Student: My target is a four helix bundle protein from Luteitalea, possibly just one domain of it: MSELPRQDLVARARVFSVRLLKVCEGLFRDPGCSRRFVENLAAAGTAIGQNLSEAQSSMSRRQMAQCYRVALRESREARHSLQIVHDLHKGDASEVAWLAGEANEFIAMLVTSVRRLDEPADRDGSLR

My starting nanobody is: EVQLVESGGGVVQPGGSLRLSCAASGSNFSTSEMAWYRQAPGKQRELVALIDSKDITFSADSVKGRFTISRVNAKDTVYLQMNSLRPEDTALYYCYMIEVRGWGRSYYWGQGTLVTVSS

Folding the sequences together gives this model.
């Protein structure tokens, strides 16, 4: 019962992407940050919402599950990169912590969503 | 203990306006994310609008341009200004909080306030 409605994931991913890109703006100006690293972080983080939005318009259960698998991989990559930013003491510490926490939440929710979509339909009857 | 108390619901004519309020207590409101959900009879609960701790907002397509979510951290209160109300906006409106604590999240629902739009 603590699961969020799926429509919340897209809304939260949009908010996440905005706050991530603001952090990335600052990291791009830091001469101690690899440009490639920051580009990869920004790409991974914004891909989460892109794939969640695509999943909402998917035509099949298999297509939806593949979109969620991509979003899950991108969430894990973003969290890993944000942990590196944290360990380097870069960016606004409270923003980096918030972003890493949201990435954790995306991972948890997407693992559950992928498992539900991979199960036989007659066994799960409904996805409540 | 976190408590969310909604107010401002009522009966209004189509085209009218209402302002919903949700007062929060027992939480760190300024770092929390707030939302309004609604549930019409026989329908699933749906997200109406969300506002994060940095005032970044999201609104459902069905209410864009008509509803505005806002917050006043000094009052621990989130608002939903509802303009140009339509009969299909009739629903029980719920306040929702995502309490952010470092890397963790907790989720809370209010009791709901009823909005009825009828001629």
């Amino acid at each position: 019962m603590s699961e969020l409605p799926r429509q919340d994931l897209v809304a939260r991913a949009r908010v996440f992407s905005v706050r991530l890109l603001k952090v990335c703006e600052g990291l791009f100006r830091d001469p101690g940050c690899s440009r490639r690293f920051v580009e990869n972080l920004a790409a991974a983080g914004t891909a989460i919402g892109q794939n969640l939005s695509e999943a909402q318009s998917s035509m099949s259960r298999r297509q939806m599950a593949q979109c969620y698998r991509v979003a899950l991989r991108e969430s894990r990559e973003a969290r890993h990169s944000l942990q590196i930013v944290h360990d380097l003491h870069k960016g606004d510490a409270s923003e980096v912590a918030w972003l890493a926490g949201e990435a954790n939440e995306f991972i948890a929710m997407l693992v559950t969503s992928v498992r539900r979509l991979d199960e036989p339909a007659d066994r799960d009857g409904s996805l409540r | 203990e976190v408590q969310l108390v909604e107010s401002g619901g009522g009966v209004v004519q189509p085209g009218g306006s209402l302002r919903l309020s949700c007062a929060a207590s027992g939480s760190n409101f300024s770092t929390s994310e707030m939302a309004w959900y609604r549930q019409a009879p026989g329908k699933q609960r749906e997200l109406v609008a969300l506002i994060d701790s940095k005032d970044i907002t999201f609104s459902a397509d069905s209410v864009k341009g008509r509803f505005t979510i806002s917050r006043v951290n000094a009052k621990d209160t989130v608002y939903l200004q509802m303009n140009s109300l339509r009969p299909e906006d009739t629903a029980l409106y719920y306040c929702y909080m995502i309490e952010v604590r470092g890397w963790g999240r907790s989720y809370y629902w209010g009791q709901g306030t009823l909005v009825t739009v009828s001629s």

How does it sit?

Tutor: Every structure and binding outcome here is computed, with nothing measured in an assay. Numbering is sequential along each chain, not by an antibody scheme. The binder lies across the target's helices, with CDR2 against target Ala11, Val15, Val18 and Arg19. CDR3 reaches target Arg12, Gln83 and the stretch from Ala97 to Glu105, while CDR1 meets target Trp98.

Student: In the first trial, binder Ile56 touches target Val15, Val18 and Arg19, Phe58 touches target Ala11, and Tyr96 grazes target Asp8. Would ordering Ile56 to Trp, Phe58 to Val and Tyr96 to Glu give me a better binder?

Tutor: No, a far worse one is predicted, with no reliable placement on the target. Tryptophan may crowd the valines, or glutamate may repel Asp8, but the effects cannot be separated.

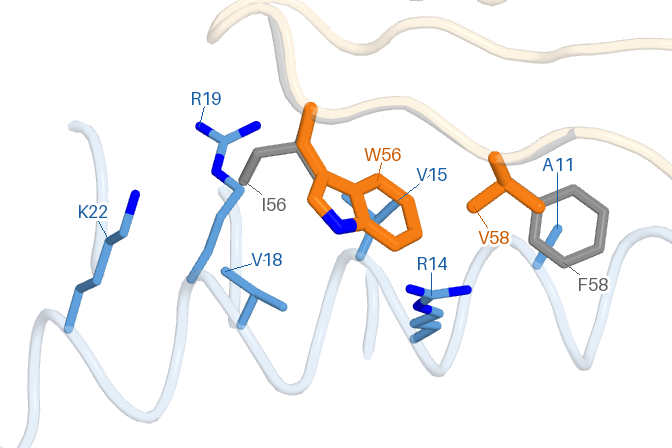
Ile56 to Trp and Phe58 to Val, overlaid on the earlier pose near target Ala11, Val15, Val18 and Arg19, with old side chains gray, new ones orange and target residues blue. These views use one predicted model apiece and draw its polar contacts as dashes; some don't hold up in repeat predictions, and the text doesn't count them.

Student: In CDR3, binder Trp103 rests on target Gln83, Ala97 and Ala100. How does Trp103 to His bind compared with the current lead?

Tutor: Much more weakly, by prediction, and its position becomes uncertain. Alanines leave room for a broad ring, which the smaller, more polar histidine probably covers poorly.

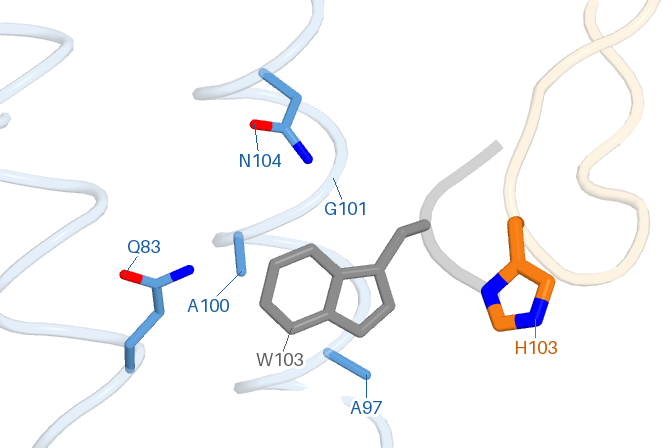
Trp103 to His, overlaid on the earlier pose beside target Gln83, Ala97 and Ala100.

Student: Binder Ile98 touches target Arg12, and Val100 touches target Trp98. If the lead acquires Ile98 to Trp, Val100 to Met and Trp103 to Leu, which way does binding move?

Tutor: Sharply downward, most likely, with no dependable pose. Losing the large ring at 103 could suffice, though the bulkier residues at 98 and 100 may contribute.

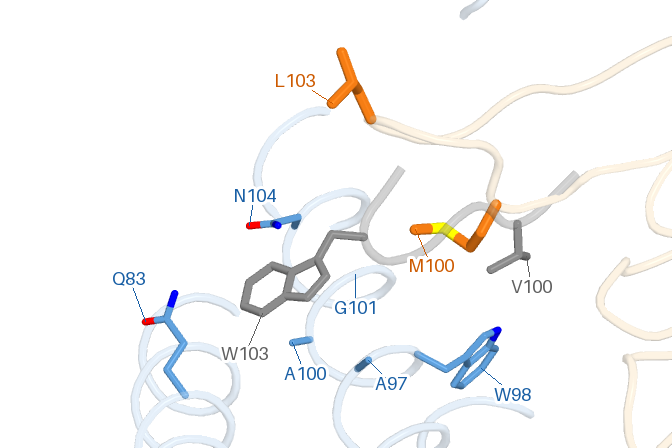
Trp103 to Leu and Val100 to Met, overlaid on the earlier pose near target Gln83, Trp98 and Ala100.

Student: Binder Asp52 touches target Val15 and forms a salt bridge with target Arg19, to which Ser53 hydrogen-bonds. What is the impact of Asp52 to Ile, Ser53 to Arg and Phe58 to Tyr?

Tutor: Predicted binding strength falls steeply, and no clear complex emerges. Removing an acid and adding a positive charge beside Arg19 plausibly both hurt, though neither is isolated.

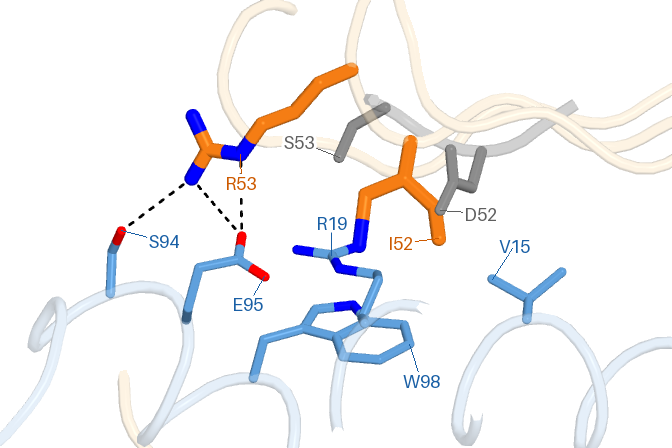
Asp52 to Ile and Ser53 to Arg, near target Val15, Arg19 and Trp98.

Student: I am thinking about Ser53 to Asp alone, at that same hydrogen bond to target Arg19. Worth it?

Tutor: Probably, yes. A gain in binding is predicted, and this becomes the current lead. Asp53 forms a salt bridge with Arg19, and adding charge attraction to a hydrogen bond likely explains the gain. Elsewhere, binder Phe58 now also touches target Arg14, while binder Glu33 loses its hydrogen bond to target Trp98.

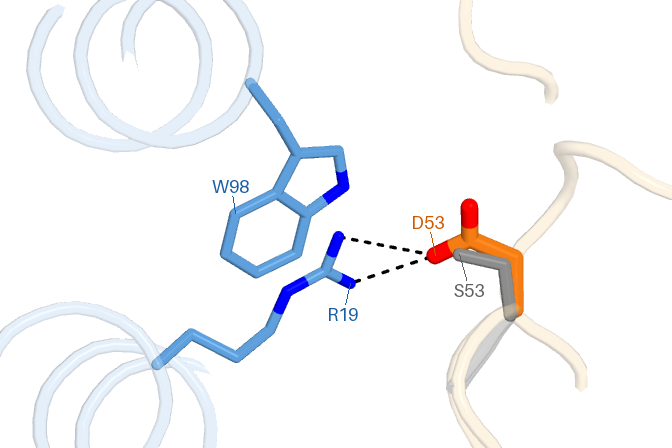
Ser53 to Asp, beside target Arg19 and Trp98.

Student: Binder Asp52 and Asp53 now both pair with target Arg19. Would Asp52 to Asn, Asp53 to Ser and Phe58 to Leu give me a better binder?

Tutor: No, the prediction is far worse, without a settled pose. Asparagine and serine can hydrogen-bond but carry no charge, so Arg19 probably misses its acidic partners. Leu58 may share the blame.

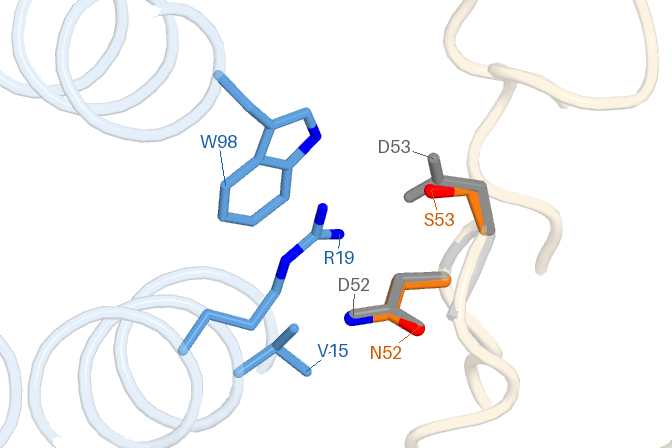
Asp52 to Asn and Asp53 to Ser, overlaid on the earlier pose near target Val15 and Arg19.

Student: Binder Asp55 has no lasting target contact. How does Asp55 to Gly compare with the lead?

Tutor: It is predicted to bind about as well. Glycine makes no lasting contact either, although binder Tyr107 now touches target Leu4. An acid in CDR2 seems to matter little without a partner. The lead keeps Asp55.

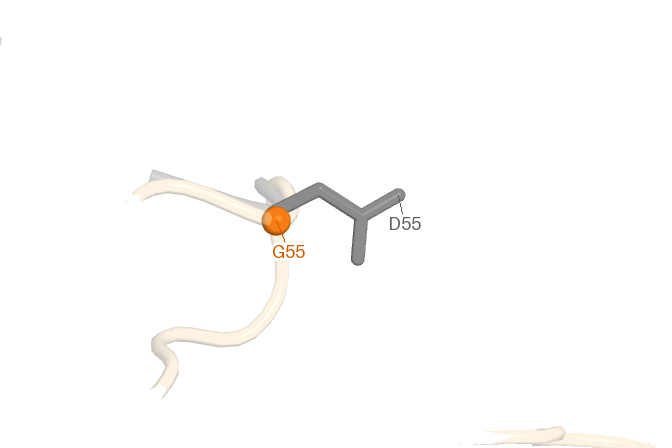
Asp55 to Gly, with no target residue near enough to draw.

Student: Back to the binder residues facing target Arg19, Val15 and Ala100. With Asp52 to Met, Ile56 to Val and Trp103 to Tyr, which way would binding move?

Tutor: Far downward, most likely, and the placement is unreliable. The substitutions remove a charge and shrink hydrophobic surfaces, any of which could be responsible.

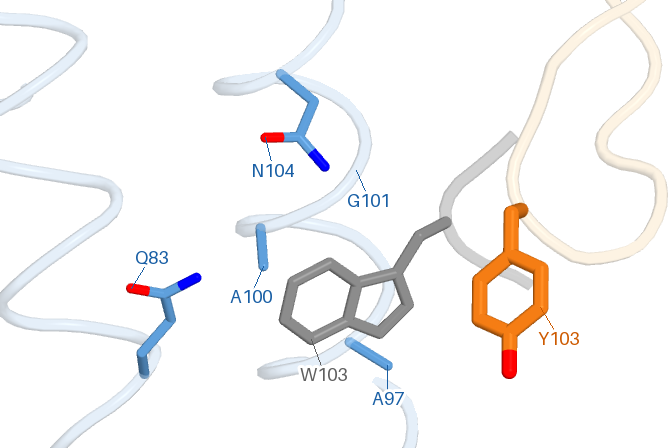
Trp103 to Tyr, overlaid on the earlier pose near target Gln83, Ala97 and Ala100.

Student: What is the impact of Trp103 to Gln alone, at the patch around target Ala100?

Tutor: Predicted binding strength drops greatly, leaving no trustworthy pose. As with histidine, a smaller polar side chain seems unable to replace tryptophan's broad face.

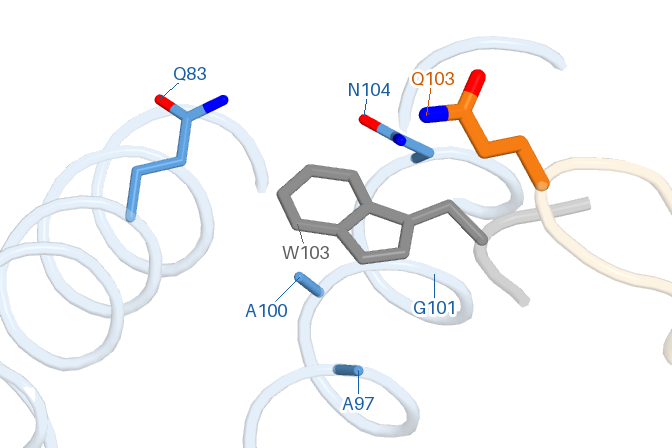
Trp103 to Gln, overlaid on the earlier pose near target Gln83, Ala100 and Asn104.

Student: Is Asp52 to Trp worth it, where the binder meets target Val15 and Arg19?

Tutor: Probably not; binding is predicted to fall a long way, with no definite pose. This trial isolates position 52. Bulk may hurt, but every variant replacing this aspartate so far also lacks its charge, which points to the salt bridge.

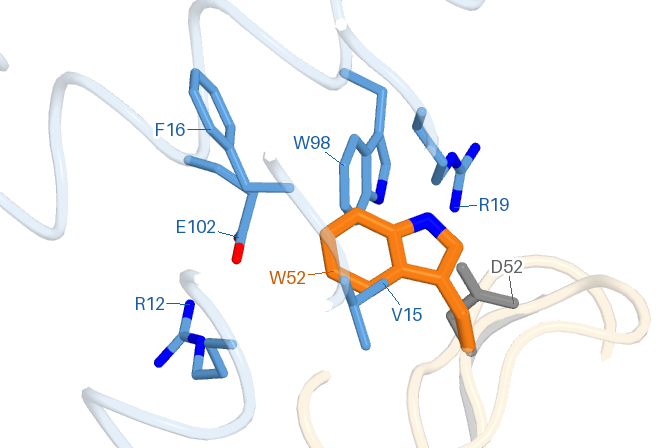
Asp52 to Trp, overlaid on the earlier pose among target Arg12, Val15, Arg19 and Trp98.

Student: Binder Arg105 hydrogen-bonds to target Trp98's backbone, lies along target Gly101, Glu102 and Glu105, and pairs with Glu102, despite target Arg12 nearby. Would Asp53 to Ile, Phe58 to Gly and Arg105 to Lys give a better binder?

Tutor: No, a much worse one is expected, with its position unresolved. Lysine keeps the charge but lacks arginine's flat hydrogen-bonding group. The lost acid at 53 or ring at 58 could equally be responsible.

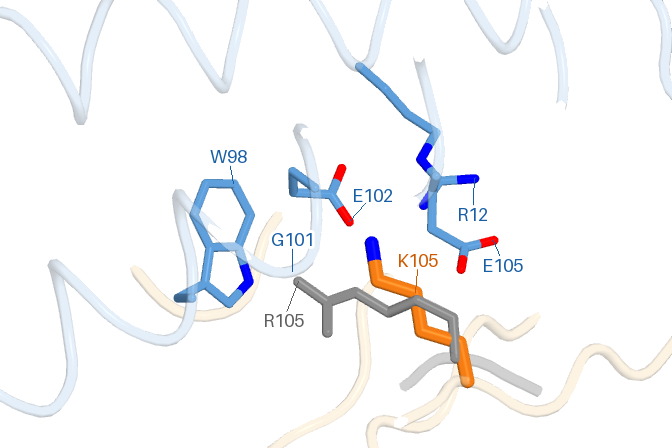
Arg105 to Lys, overlaid on the earlier pose near target Trp98, Glu102 and Glu105.

Student: Binder Phe58 lies against target Ala11 and Arg14. How does Phe58 to Asp compare with the lead?

Tutor: Predicted binding is far weaker, and no convincing pose appears. Aspartate could in principle pair with Arg14, but in this design that apparently does not make up for the ring.

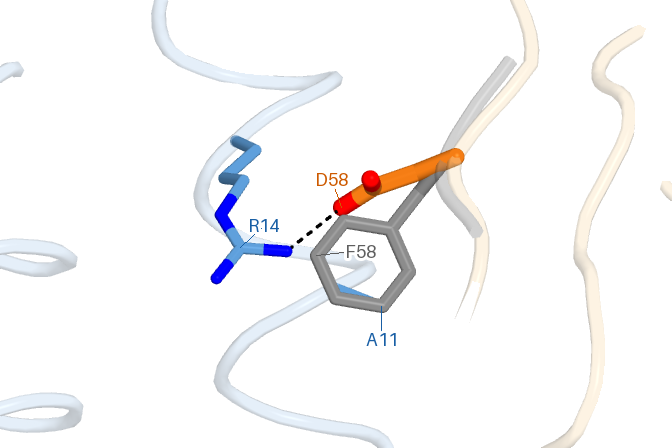
Phe58 to Asp, beside target Ala11 and Arg14.

Student: Binder Glu33 sits near target Glu102, a like charge, and binder Arg101 has no lasting contact. If the lead acquires Glu33 to Ile, Phe58 to Asp and Arg101 to Ser, which way does binding move?

Tutor: Strongly upward, most likely, and this becomes the current lead. Ile33 rests on target Trp98, while Asp58 touches target Ala11 and forms a salt bridge with target Arg14. Ser101 makes no lasting contact, and binder Lys64 no longer sits near the like-charged Arg14.

Since Asp58 alone fares badly, its effect depends on its companions. Trading a repelled acid for a hydrophobic contact at 33 may secure the pose so that Asp58 can pair, but a role for Ser101 cannot be excluded.

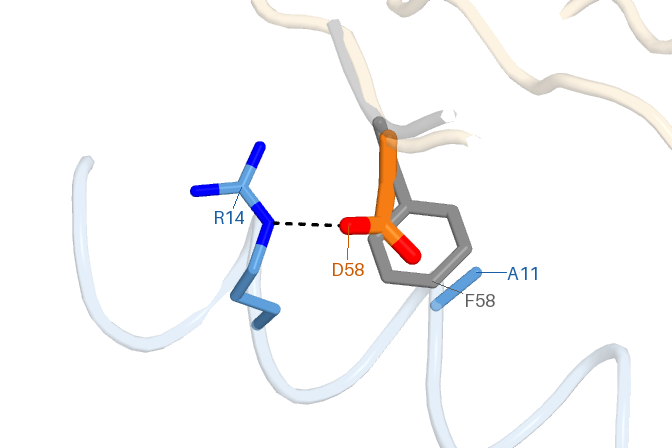
Phe58 to Asp in the combined variant, beside target Ala11 and Arg14.

Student: Binder Asp52 and Ile56 still meet target Arg19, and Arg105 meets target Glu102. What is the impact of Asp52 to Phe, Ile56 to Arg and Arg105 to His?

Tutor: A large decrease in predicted binding, with no secure placement. This probably forfeits salt bridges in both loops and brings a positive charge toward Arg19, though the individual costs are unknown.

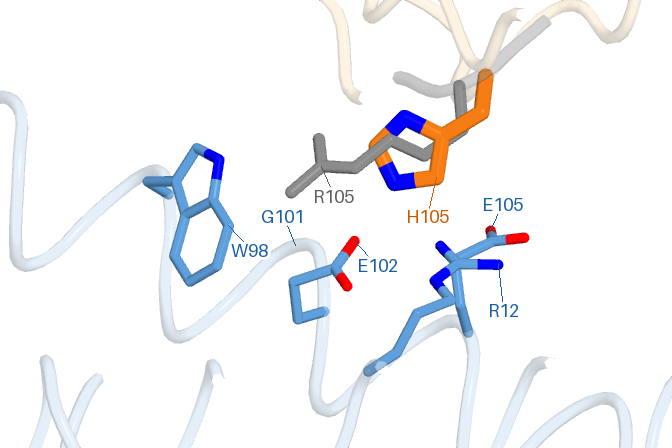
Arg105 to His, overlaid on the earlier pose near target Arg12, Trp98 and Glu102.

Student: Is Asp53 to Leu worth it, at the salt bridge with target Arg19?

Tutor: Probably not; binding is predicted to fall heavily, and the pose is doubtful. Leucine offers neither aspartate's charge nor serine's hydrogen bond, suggesting that this spot needs a polar partner for Arg19.

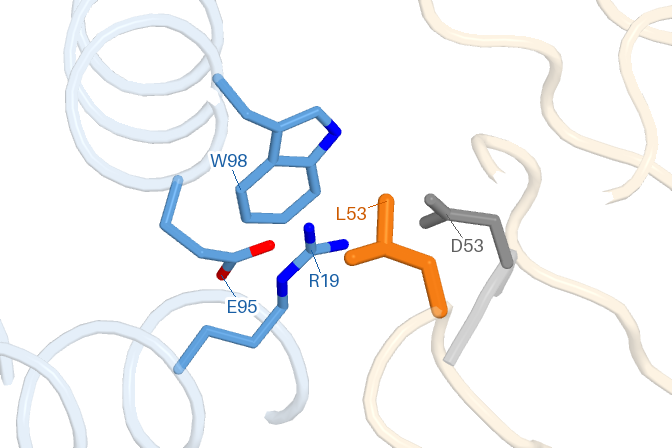
Asp53 to Leu, near target Arg19, Glu95 and Trp98.

Student: Binder Thr57 hydrogen-bonds through its backbone to target Arg14. Would Thr57 to Leu give me a better binder?

Tutor: No, a far worse one is predicted, with no firm pose. The contacts do not explain this, since leucine has the same backbone atoms. Threonine may help hold the local shape.

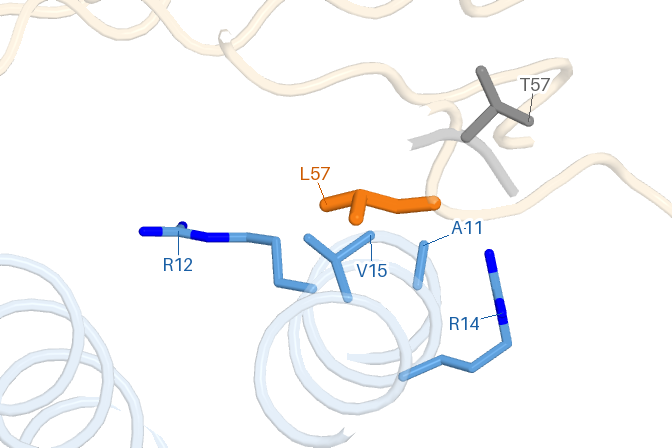
Thr57 to Leu, overlaid on the earlier pose near target Ala11, Arg14 and Val15.

Student: How does Asp53 to Tyr, again facing target Arg19, compare with the lead?

Tutor: It is expected to bind much more weakly, with uncertain placement. Tyrosine has a hydroxyl, but its long, uncharged side chain probably cannot meet Arg19 as serine or aspartate does.

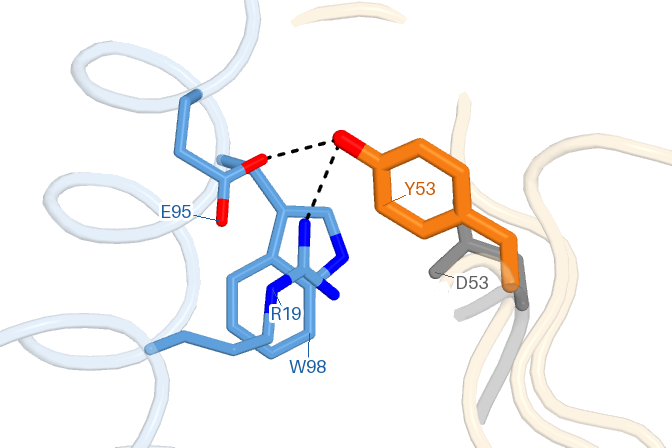
Asp53 to Tyr, near target Arg19, Glu95 and Trp98.

Student: Which design is best overall?

Tutor: The one carrying Glu33 to Ile, Ser53 to Asp, Phe58 to Asp and Arg101 to Ser. It is predicted to bind far better than the start, with a confidently modelled interface: EVQLVESGGGVVQPGGSLRLSCAASGSNFSTSIMAWYRQAPGKQRELVALIDDKDITDSADSVKGRFTISRVNAKDTVYLQMNSLRPEDTALYYCYMIEVSGWGRSYYWGQGTLVTVSS

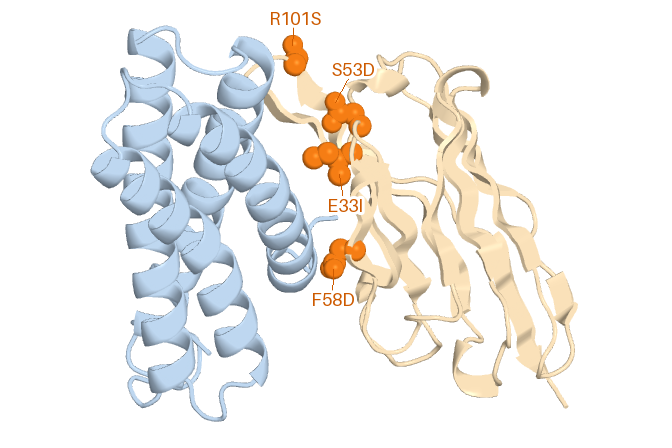
The final complex, with the target pale blue, the binder pale orange and side chains that differ from the start as orange spheres.

Student: So what does this target want from a binder?

Tutor: The predictions favor short acids at binder positions 52 and 53 against target Arg19, tryptophan at 103 over target Gln83 and Ala100, and threonine kept at 57. They favor Asp58 against target Arg14 when accompanied by Ser101 and by hydrophobic Ile33 on target Trp98. Binder Ile56 on the target's valines and Arg105 at target Glu102 also look worth keeping, though neither is changed alone, while position 55 tolerates glycine.

They disfavor bulky, uncharged residues at 52 and 53, smaller side chains at 103, and introducing Asp58 by itself.